Mutating a minibinder against a Clostridioides difficile sporulation protein

The target is the stage 0 sporulation protein A homolog of Clostridioides difficile, possibly a single domain of it: MNTISKSLKNGGDLLKKYPNNVDIIFMDIDLNDENGFNVSKEIKKFDESVRIIFVSSSNKYIKKGYEIGVYRYLEKPLKYSLFKEAISSYLKECYKNEAILSIKCKCKIYFIKVDDILYLEVLKNDLTIHTEKGIYTFKSSMKEIESNLEEHNFFRCHKSYLINLMKVNMLDIENNIVFINQNSIIVSRYKIKLLREKLNSCLVDVII

The starting binder has 73 residues: VRFSDDDSFIWVLARTGGDVKIALLEFLEELDEELERVRRELGLDDDDDDDEIDEVFYRILVRVMSRFFDEDD

This is the structural model for those sequences.
């Protein structure tokens, strides 16, 4: 349930009802452009971290935009490549630690936050992804997903299970079971030694 | 005017419940899909001049942004 808030009203209305947690503002500064620039200048006085992108058919405000610290200046006609680059750079700079798993299924693409993933299981060609926010089932292979998660502290503890090491609560060495929240997940006996080693390298030193 | 009759050129993206990265990725995917649809309507190949797409991109952007926002004021 991702929500993007958008104001289509004039700049005065934005200043009166400025939302919480604003990330990006697109400000079209053509026509009566002093209003758009002045609004942006006022916003920067109380929200210095917001990324403001000016959109304009002229370069009249490039220097002024730089002086108040706007993030990008995009000329009309607006080019998709430049727009996409601006958004992609923002995501890279501000959300670099939020890895996203992308899954294409039929006509849809699903985006799952890697930090929300608890573990994955495969049963009869159904890949089930257990997350803190919900459970997702796809026709996909564990091998494909495993390669996408290689850099994110996941471990194939069994032919049917891929677990997030950062979510492990307990390892029962005697019974070859790892616990993630209330879920018990079997560990192949051939994998238990490597799992122990991987968990030790992922743990922060703890004062007991 | 920074406004036309049907334009307000201020779009604000703010977090509500936290997953801005996913919301922006979904938005970019929707833009890609809409651009591909418009490219097909115009009879353009993958190798065609992107200038024709750029000429209409702003209208496509406004349309997709309108779909991503609830209009409950």
């Amino acid at each position: 349930m991702n929500t993007i808030s958008k104001s289509l009203k004039n700049g005065g209305d934005l200043l009166k009802k400025y939302p919480n947690n604003v990330d990006i503002i697109f400000m079209d500064i053509d026509l009566n452009d002093e209003n758009g620039f002045n609004v942006s200048k006022e916003i920067k006085k109380f929200d210095e971290s917001v990324r403001i992108i000016f959109v304009s058919s002229s370069n009249k405000y490039i220097k002024k935009g730089y002086e108040i610290g706007v993030y990008r200046y995009l000329e009309k006609p607006l080019k998709y490549s430049l727009f996409k680059e601006a958004i992609s750079s923002y995501l890279k700079e501000c959300y670099k630690n939020e890895a996203i798993l992308s899954i294409k299924c039929k006509c849809k693409i699903y985006f799952i936050k890697v930090d929300d993933i608890l573990y994955l299981e495969v049963l009869k060609n159904d890949l089930t992804i257990h997350t803190e926010k919900g459970i997702y089932t796809f026709k996909s292979s564990m091998k494909e997903i495993e390669s996408n998660l290689e850099e994110h502290n996941f471990f194939r503890c069994h032919k049917s299970y891929l677990i997030n090491l950062m979510k492990v609560n307990m390892l029962d060495i005697e019974n070859n079971i790892v616990f993630i929240n209330q879920n018990s997940i079997i560990v192949s006996r051939y994998k238990i030694k490597l799992l122990r080693e991987k968990l030790n390298s992922c743990l922060v030193d703890v004062i007991i | 005017v920074r406004f036309s009759d049907d334009d307000s050129f201020i779009w604000v993206l703010a977090r509500t419940g936290g997953d801005v990265k996913i919301a922006l990725l979904e938005f970019l995917e929707e833009l890609d899909e809409e651009l591909e649809r418009v490219r097909r309507e115009l009879g353009l190949d993958d190798d065609d001049d992107d200038d024709e797409i750029d000429e209409v991109f702003y209208r496509i952007l406004v349309r997709v942004m309108s779909r991503f926002f609830d209009e409950d004021d």

The binder's strand pairs with the target strand around I24 to D28. Its first helix lies along target Y80 to Y95 and reaches target I100 and F111, while its second sits near target K76 to F83. All structures and outcomes here come from prediction, not measurement. Mutations are always in the binder, and each variant is compared with the template, the best design so far.

Problem. Would the F3Y, E55Q variant outcompete the template for the target?

Solution. Plausibly not; the predictions look evenly matched. Neither ring at loop position 3 holds a lasting contact, and E55Q, in the second helix, gives up only a faint touch of target P77. The template stays.

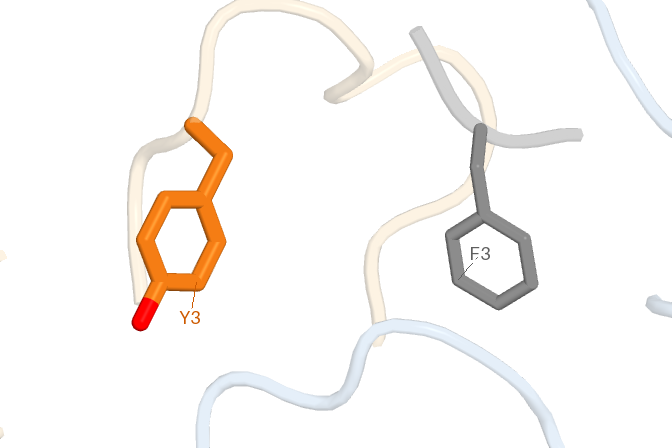
F3Y, with the old side chain gray and the new one orange; target residues, blue in close-ups, are too distant to appear here. Dashes in these pictures mark polar contacts in a single prediction; the text counts only contacts that most of the models share.

Problem. Which direction does predicted binding move with L13A and L31R?

Solution. Downward, so both are dropped. Alanine at strand position 13 keeps the backbone hydrogen bonds but loses side-chain contact with target I24. In the first helix, L31 lies against target Y80 and F83, whereas arginine keeps only Y80. Either loss of hydrophobic contact could be responsible.

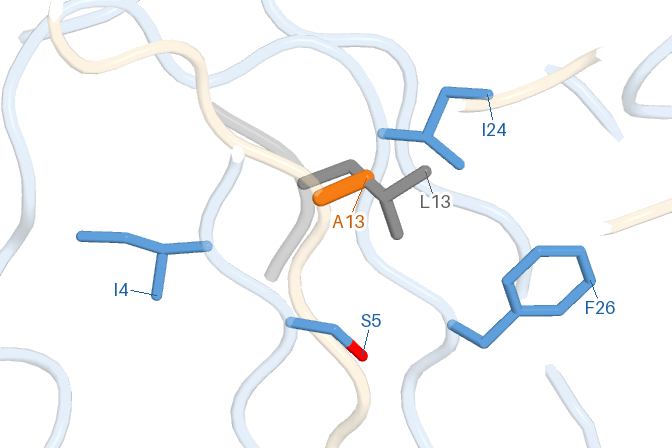
L13A beside target I4, S5, I24 and F26.

Problem. With I10A and K21M, is modelled binding tightened or loosened?

Solution. Seemingly neither, and the template stands. On the strand, alanine keeps target M27 but loses target N10. In the first helix, methionine forfeits lysine's hydrogen bonds to the backbone of target Y95 and E98, yet still nestles among target L91, Y95 and I100. Those bonds appear dispensable.

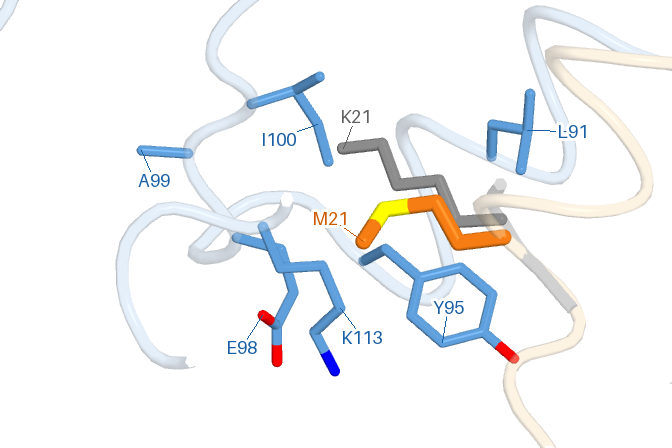
K21M among target L91, Y95, E98, I100 and K113.

Problem. Would you expect T16Y and V62E to loosen the binder's hold?

Solution. Yes, the predicted hold loosens, and neither is kept. Tyrosine gives loop position 16 a new contact with target N20, while position 62, in the second helix, has no stable partner before or after. The contacts do not explain the decline.

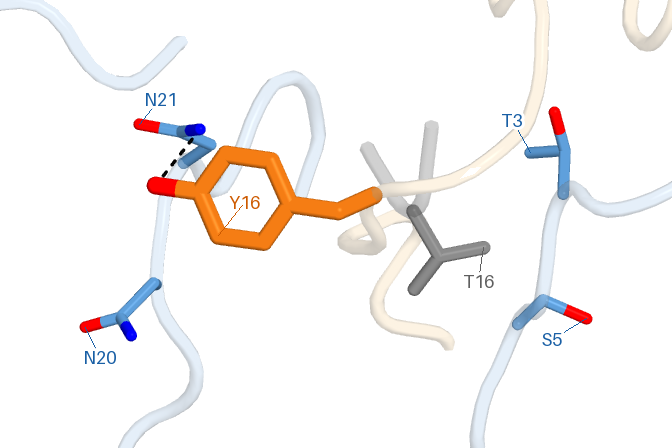
T16Y near target T3, S5, N20 and N21.

Problem. How should the D32N, F68L variant rank against the template?

Solution. Level in predicted binding, so the template remains. D32, in the first helix, hydrogen-bonds to target Y80 and forms a salt bridge with target K84. Asparagine merely grazes Y80, suggesting that these polar links add little. Neither residue at 68 engages the target.

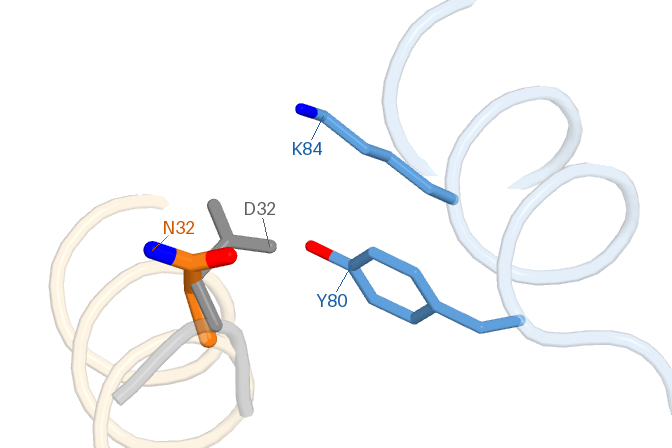
D32N beside target Y80 and K84.

Problem. Would the R2S, L31K variant outcompete the template?

Solution. No, it is predicted to lose and is discarded. Loop position 2 has no lasting contact either way. Lysine at 31 leaves target F83 and only brushes target Y80. As with arginine, a charged side chain probably suits this aromatic patch poorly, though neither variant isolates the effect.

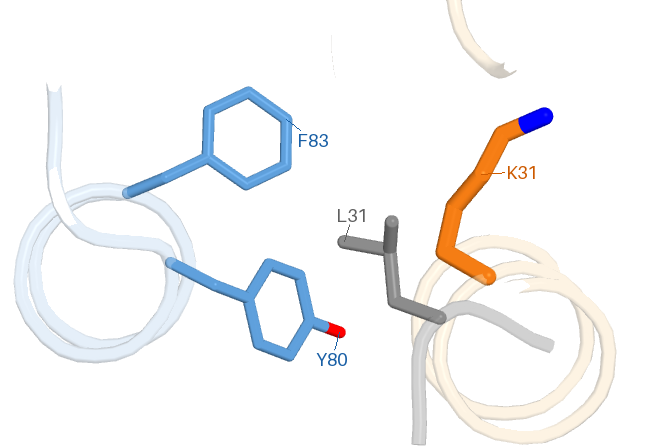
L31K beside target Y80 and F83.

Problem. Which direction does computed binding move with E55D and S66H?

Solution. Nowhere; it stays flat, and neither is adopted. Both sit in the second helix, at the fringe of the interface. Aspartate loses a marginal contact with target P77, and histidine gains one with target S7.

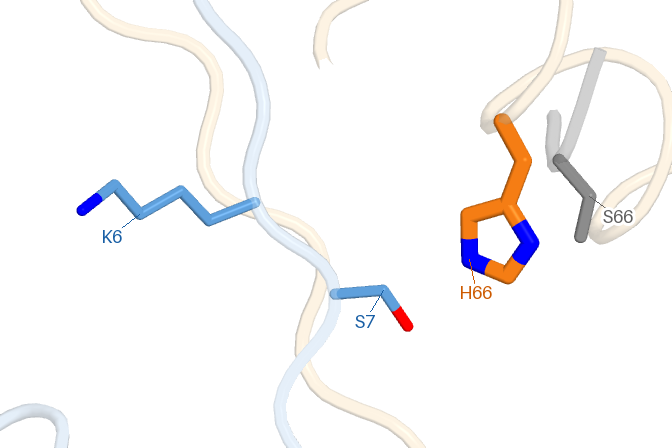
S66H near target K6 and S7.

Problem. With E26Q and D54E, is binding tightened or loosened?

Solution. Neither, by the prediction, so the template holds. Position 26 still rests against target F111, and position 54 against target K79. Glutamine preserves shape and glutamate preserves charge, which may be all these contacts require.

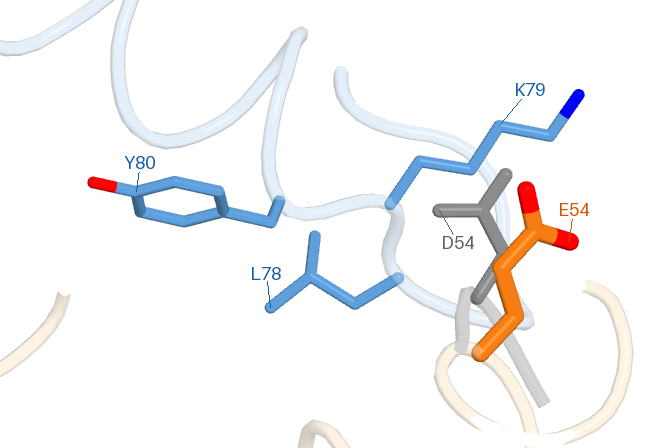
D54E beside target L78, K79 and Y80.

Problem. Would you expect A14L and E26R to loosen the hold?

Solution. No, the modelled hold is unchanged, as is the template. Leucine at strand position 14 keeps target V22, adds target I4 and P19, and makes a backbone hydrogen bond to I4. Binder V12 loses target P19, however, perhaps offsetting the gain. Arginine at 26 still meets target F111 despite the reversed charge.

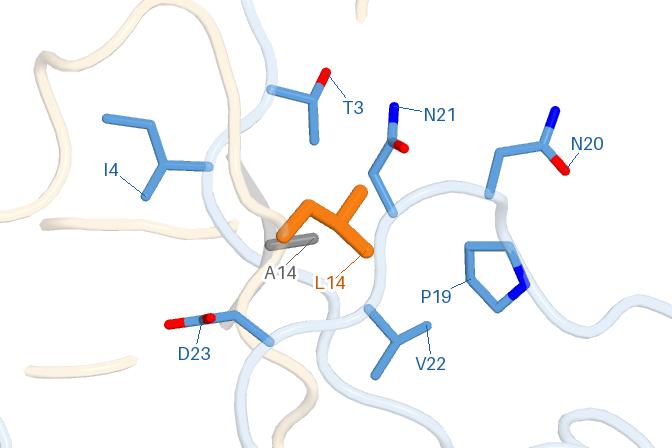
A14L among target I4, P19 and V22.

Problem. How should the K21R, E33P variant rank against the template?

Solution. Below it in predicted binding, so it is set aside. Arginine keeps target L91 and Y95, but loses target I100, E98 and the backbone hydrogen bonds, and brings its positive charge near target K113. Position 33 has no stable contact either way, but proline can disrupt a helix. Repulsion, poorer packing or helix strain could each contribute.

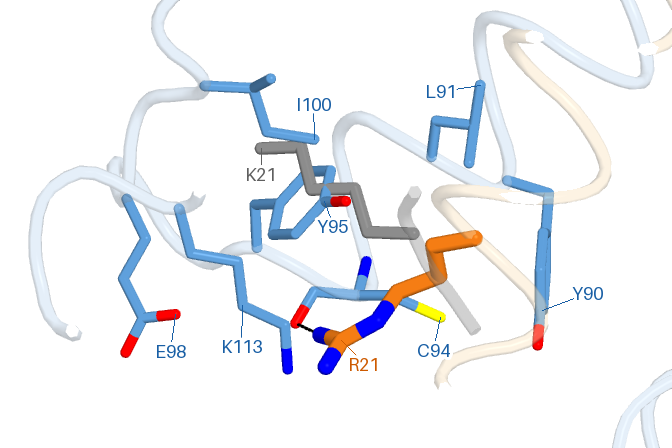
K21R among target L91, Y95, I100 and K113.

Problem. Would the W11Y, Y58E variant outcompete the template?

Solution. No, it is expected to lose, and the template stays. W11, on the strand, spans target K6 and F26; the smaller tyrosine retains only F26. In the second helix, glutamate loses the hydrogen bond from Y58 to target D28 and most of the contact with target K76. Either original ring may matter.

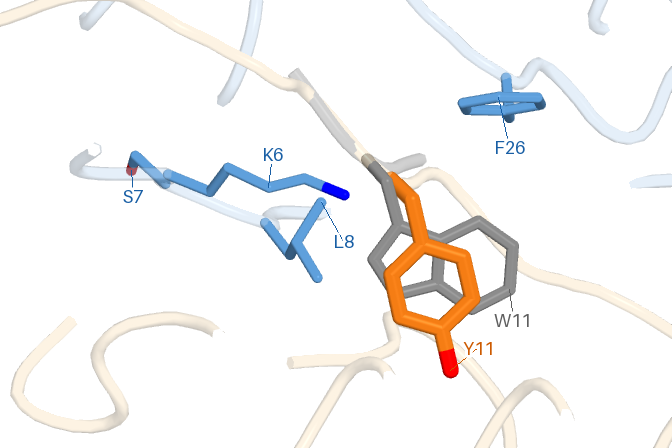
W11Y beside target K6, S7, L8 and F26.

Problem. Which direction does predicted binding move with L31Y and D32E?

Solution. Steeply downward, and both are rejected. The original pair engages target Y80, F83 and K84, but the variant cannot be placed reliably on the target, so its contacts are unknown. Tyrosine may be too bulky for leucine's space, though that is conjecture.

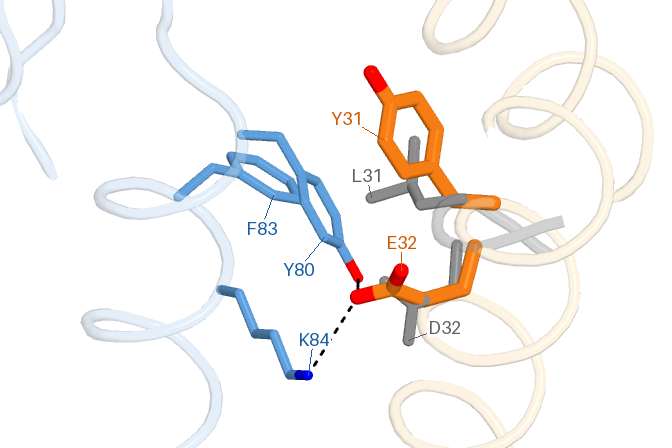
L31Y and D32E with target Y80, F83 and K84.

Problem. With S8A and L13I, is computed binding tightened or loosened?

Solution. Seemingly neither, so neither is retained. Loop position 8 trades a hydrogen bond to the backbone of target K9 for contact with target L31. Isoleucine at 13 preserves both strand pairing and the hydrophobic contact with target I24.

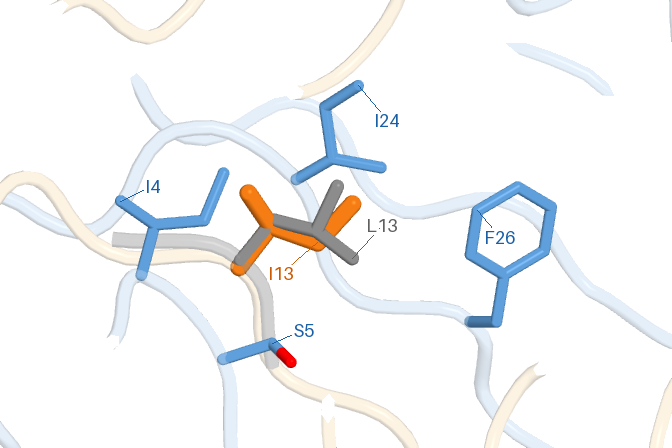
L13I beside target I4, S5, I24 and F26.

Problem. Would you expect R15H and L35Y to loosen the hold?

Solution. No, the predicted hold tightens, and this variant becomes the template. At the strand's end, R15 offers only backbone pairing with target N21. Histidine keeps that, fits against target N21 and D23, and adds hydrogen bonds to both. Tyrosine at 35, in the first helix, meets target Y80 as leucine does. The new polar network is a plausible cause, but the tyrosine may share the credit.

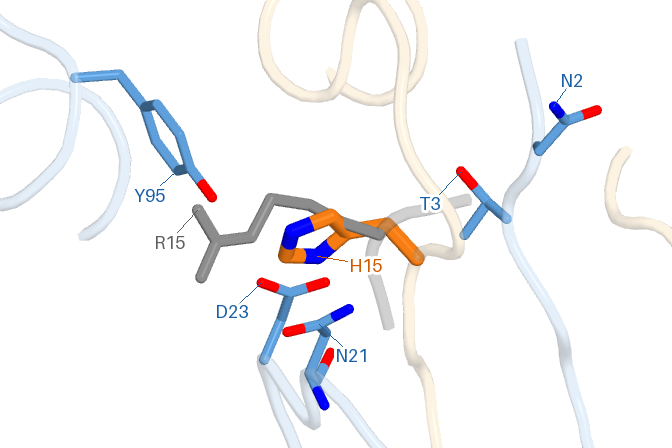
R15H near target N21, D23 and Y95.

Problem. How should the F9L, D70M variant rank against the new template?

Solution. Level in modelled binding, so it is not carried forward. Leucine at strand position 9 keeps backbone pairing with target D28, adds pairing with target L8, and touches target K9, L31 and N32. Methionine at loop position 70 loses a backbone hydrogen bond to target S5. The changes may cancel, or each may matter little.

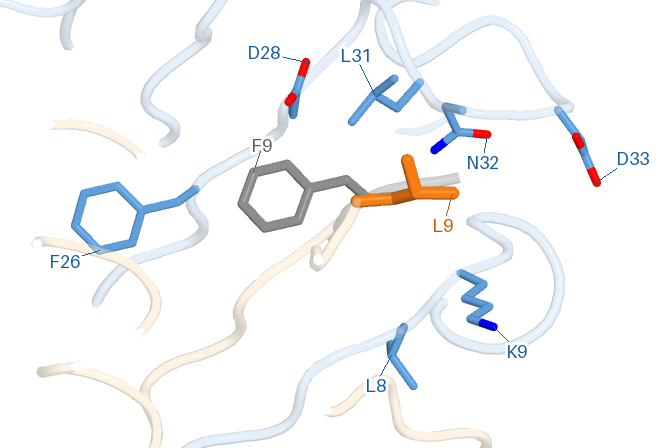
F9L among target L8, K9, D28, L31 and N32.

Problem. Would the I10A, A14H variant outcompete the template?

Solution. Yes, it is predicted to, and it becomes the template. Alanine keeps target M27 but loses target L8, which binder W11 now reaches. Histidine keeps target V22 and adds target S5 and P19. The backbone partners of binder positions 10, 12 and 14 shift from target L8, K6 and I4 to K9, S7 and S5, possibly a better strand alignment. I10A is neutral alongside K21M, which hints at a role for histidine without isolating it.

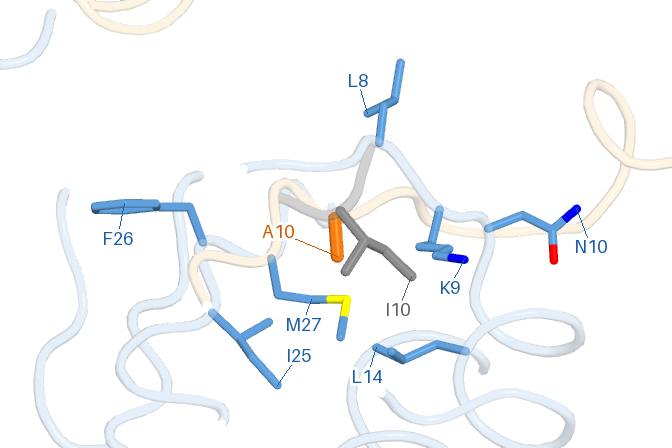
I10A among target L8, K9, N10 and M27.

Problem. Which direction does predicted binding move with A10R and L24V?

Solution. Downward, so the template stands. Arginine loses target M27, and its backbone pairing slips from target K9 to L8. In the first helix, the shorter valine keeps target L91 but no longer reaches target I4 or Y90. Lost hydrophobic packing at either position could explain the result.

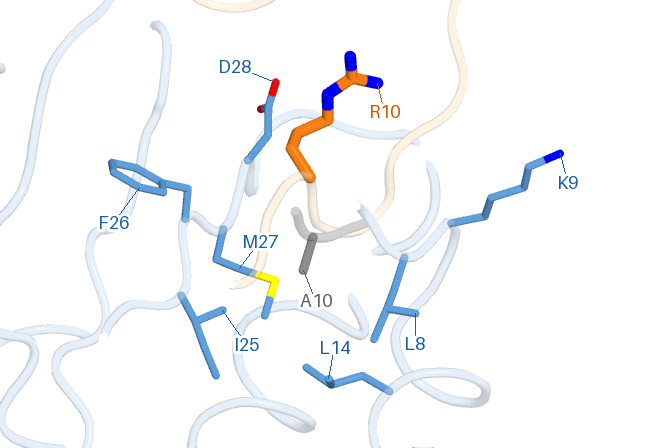
A10R among target L8, K9, L14 and M27.

The best design overall carries I10A, A14H, R15H and L35Y, has a confidently modelled interface, and is predicted to bind better than the starting binder: VRFSDDDSFAWVLHHTGGDVKIALLEFLEELDEEYERVRRELGLDDDDDDDEIDEVFYRILVRVMSRFFDEDD

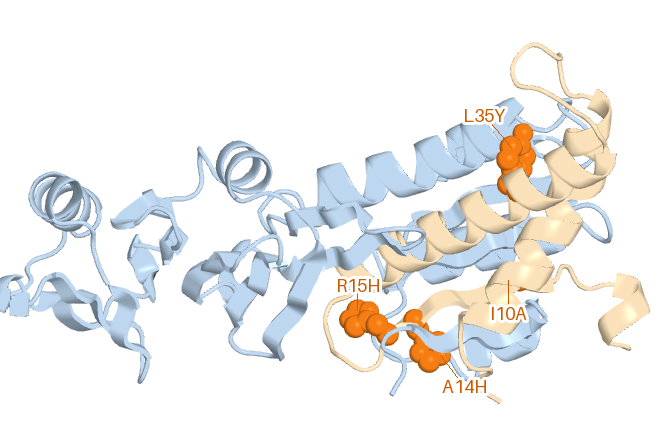
The final complex, with the target pale blue, the binder pale orange and the side chains that differ from the start as orange spheres.

The predictions favor a binder that pairs a strand with the target's strands and covers the neighboring hydrophobic surface with helices. On the binder's strand, they favor alanine or isoleucine at 10 against target M27, tryptophan at 11 against target K6 and F26, and leucine or isoleucine at 13. Histidines at 14 and 15 suit target P19 to D23, although each gain comes with a partner mutation.

On the binder's first helix, they favor lysine or methionine at 21, leucine at 24 against target Y90 and L91, leucine at 31 against target Y80 and F83, and tyrosine at 35 beside target Y80. Binder positions 26, 54 and 55 tolerate the polar substitutions tried.

The clearest thing to avoid is a charged or bulky replacement for binder L31, since every such variant has weaker predicted binding. With less certainty, because the mutations come in pairs, the predictions also disfavor arginine at 10 or 21, smaller side chains at 11, 13 or 24, proline at 33, glutamate at 58, and T16Y together with V62E.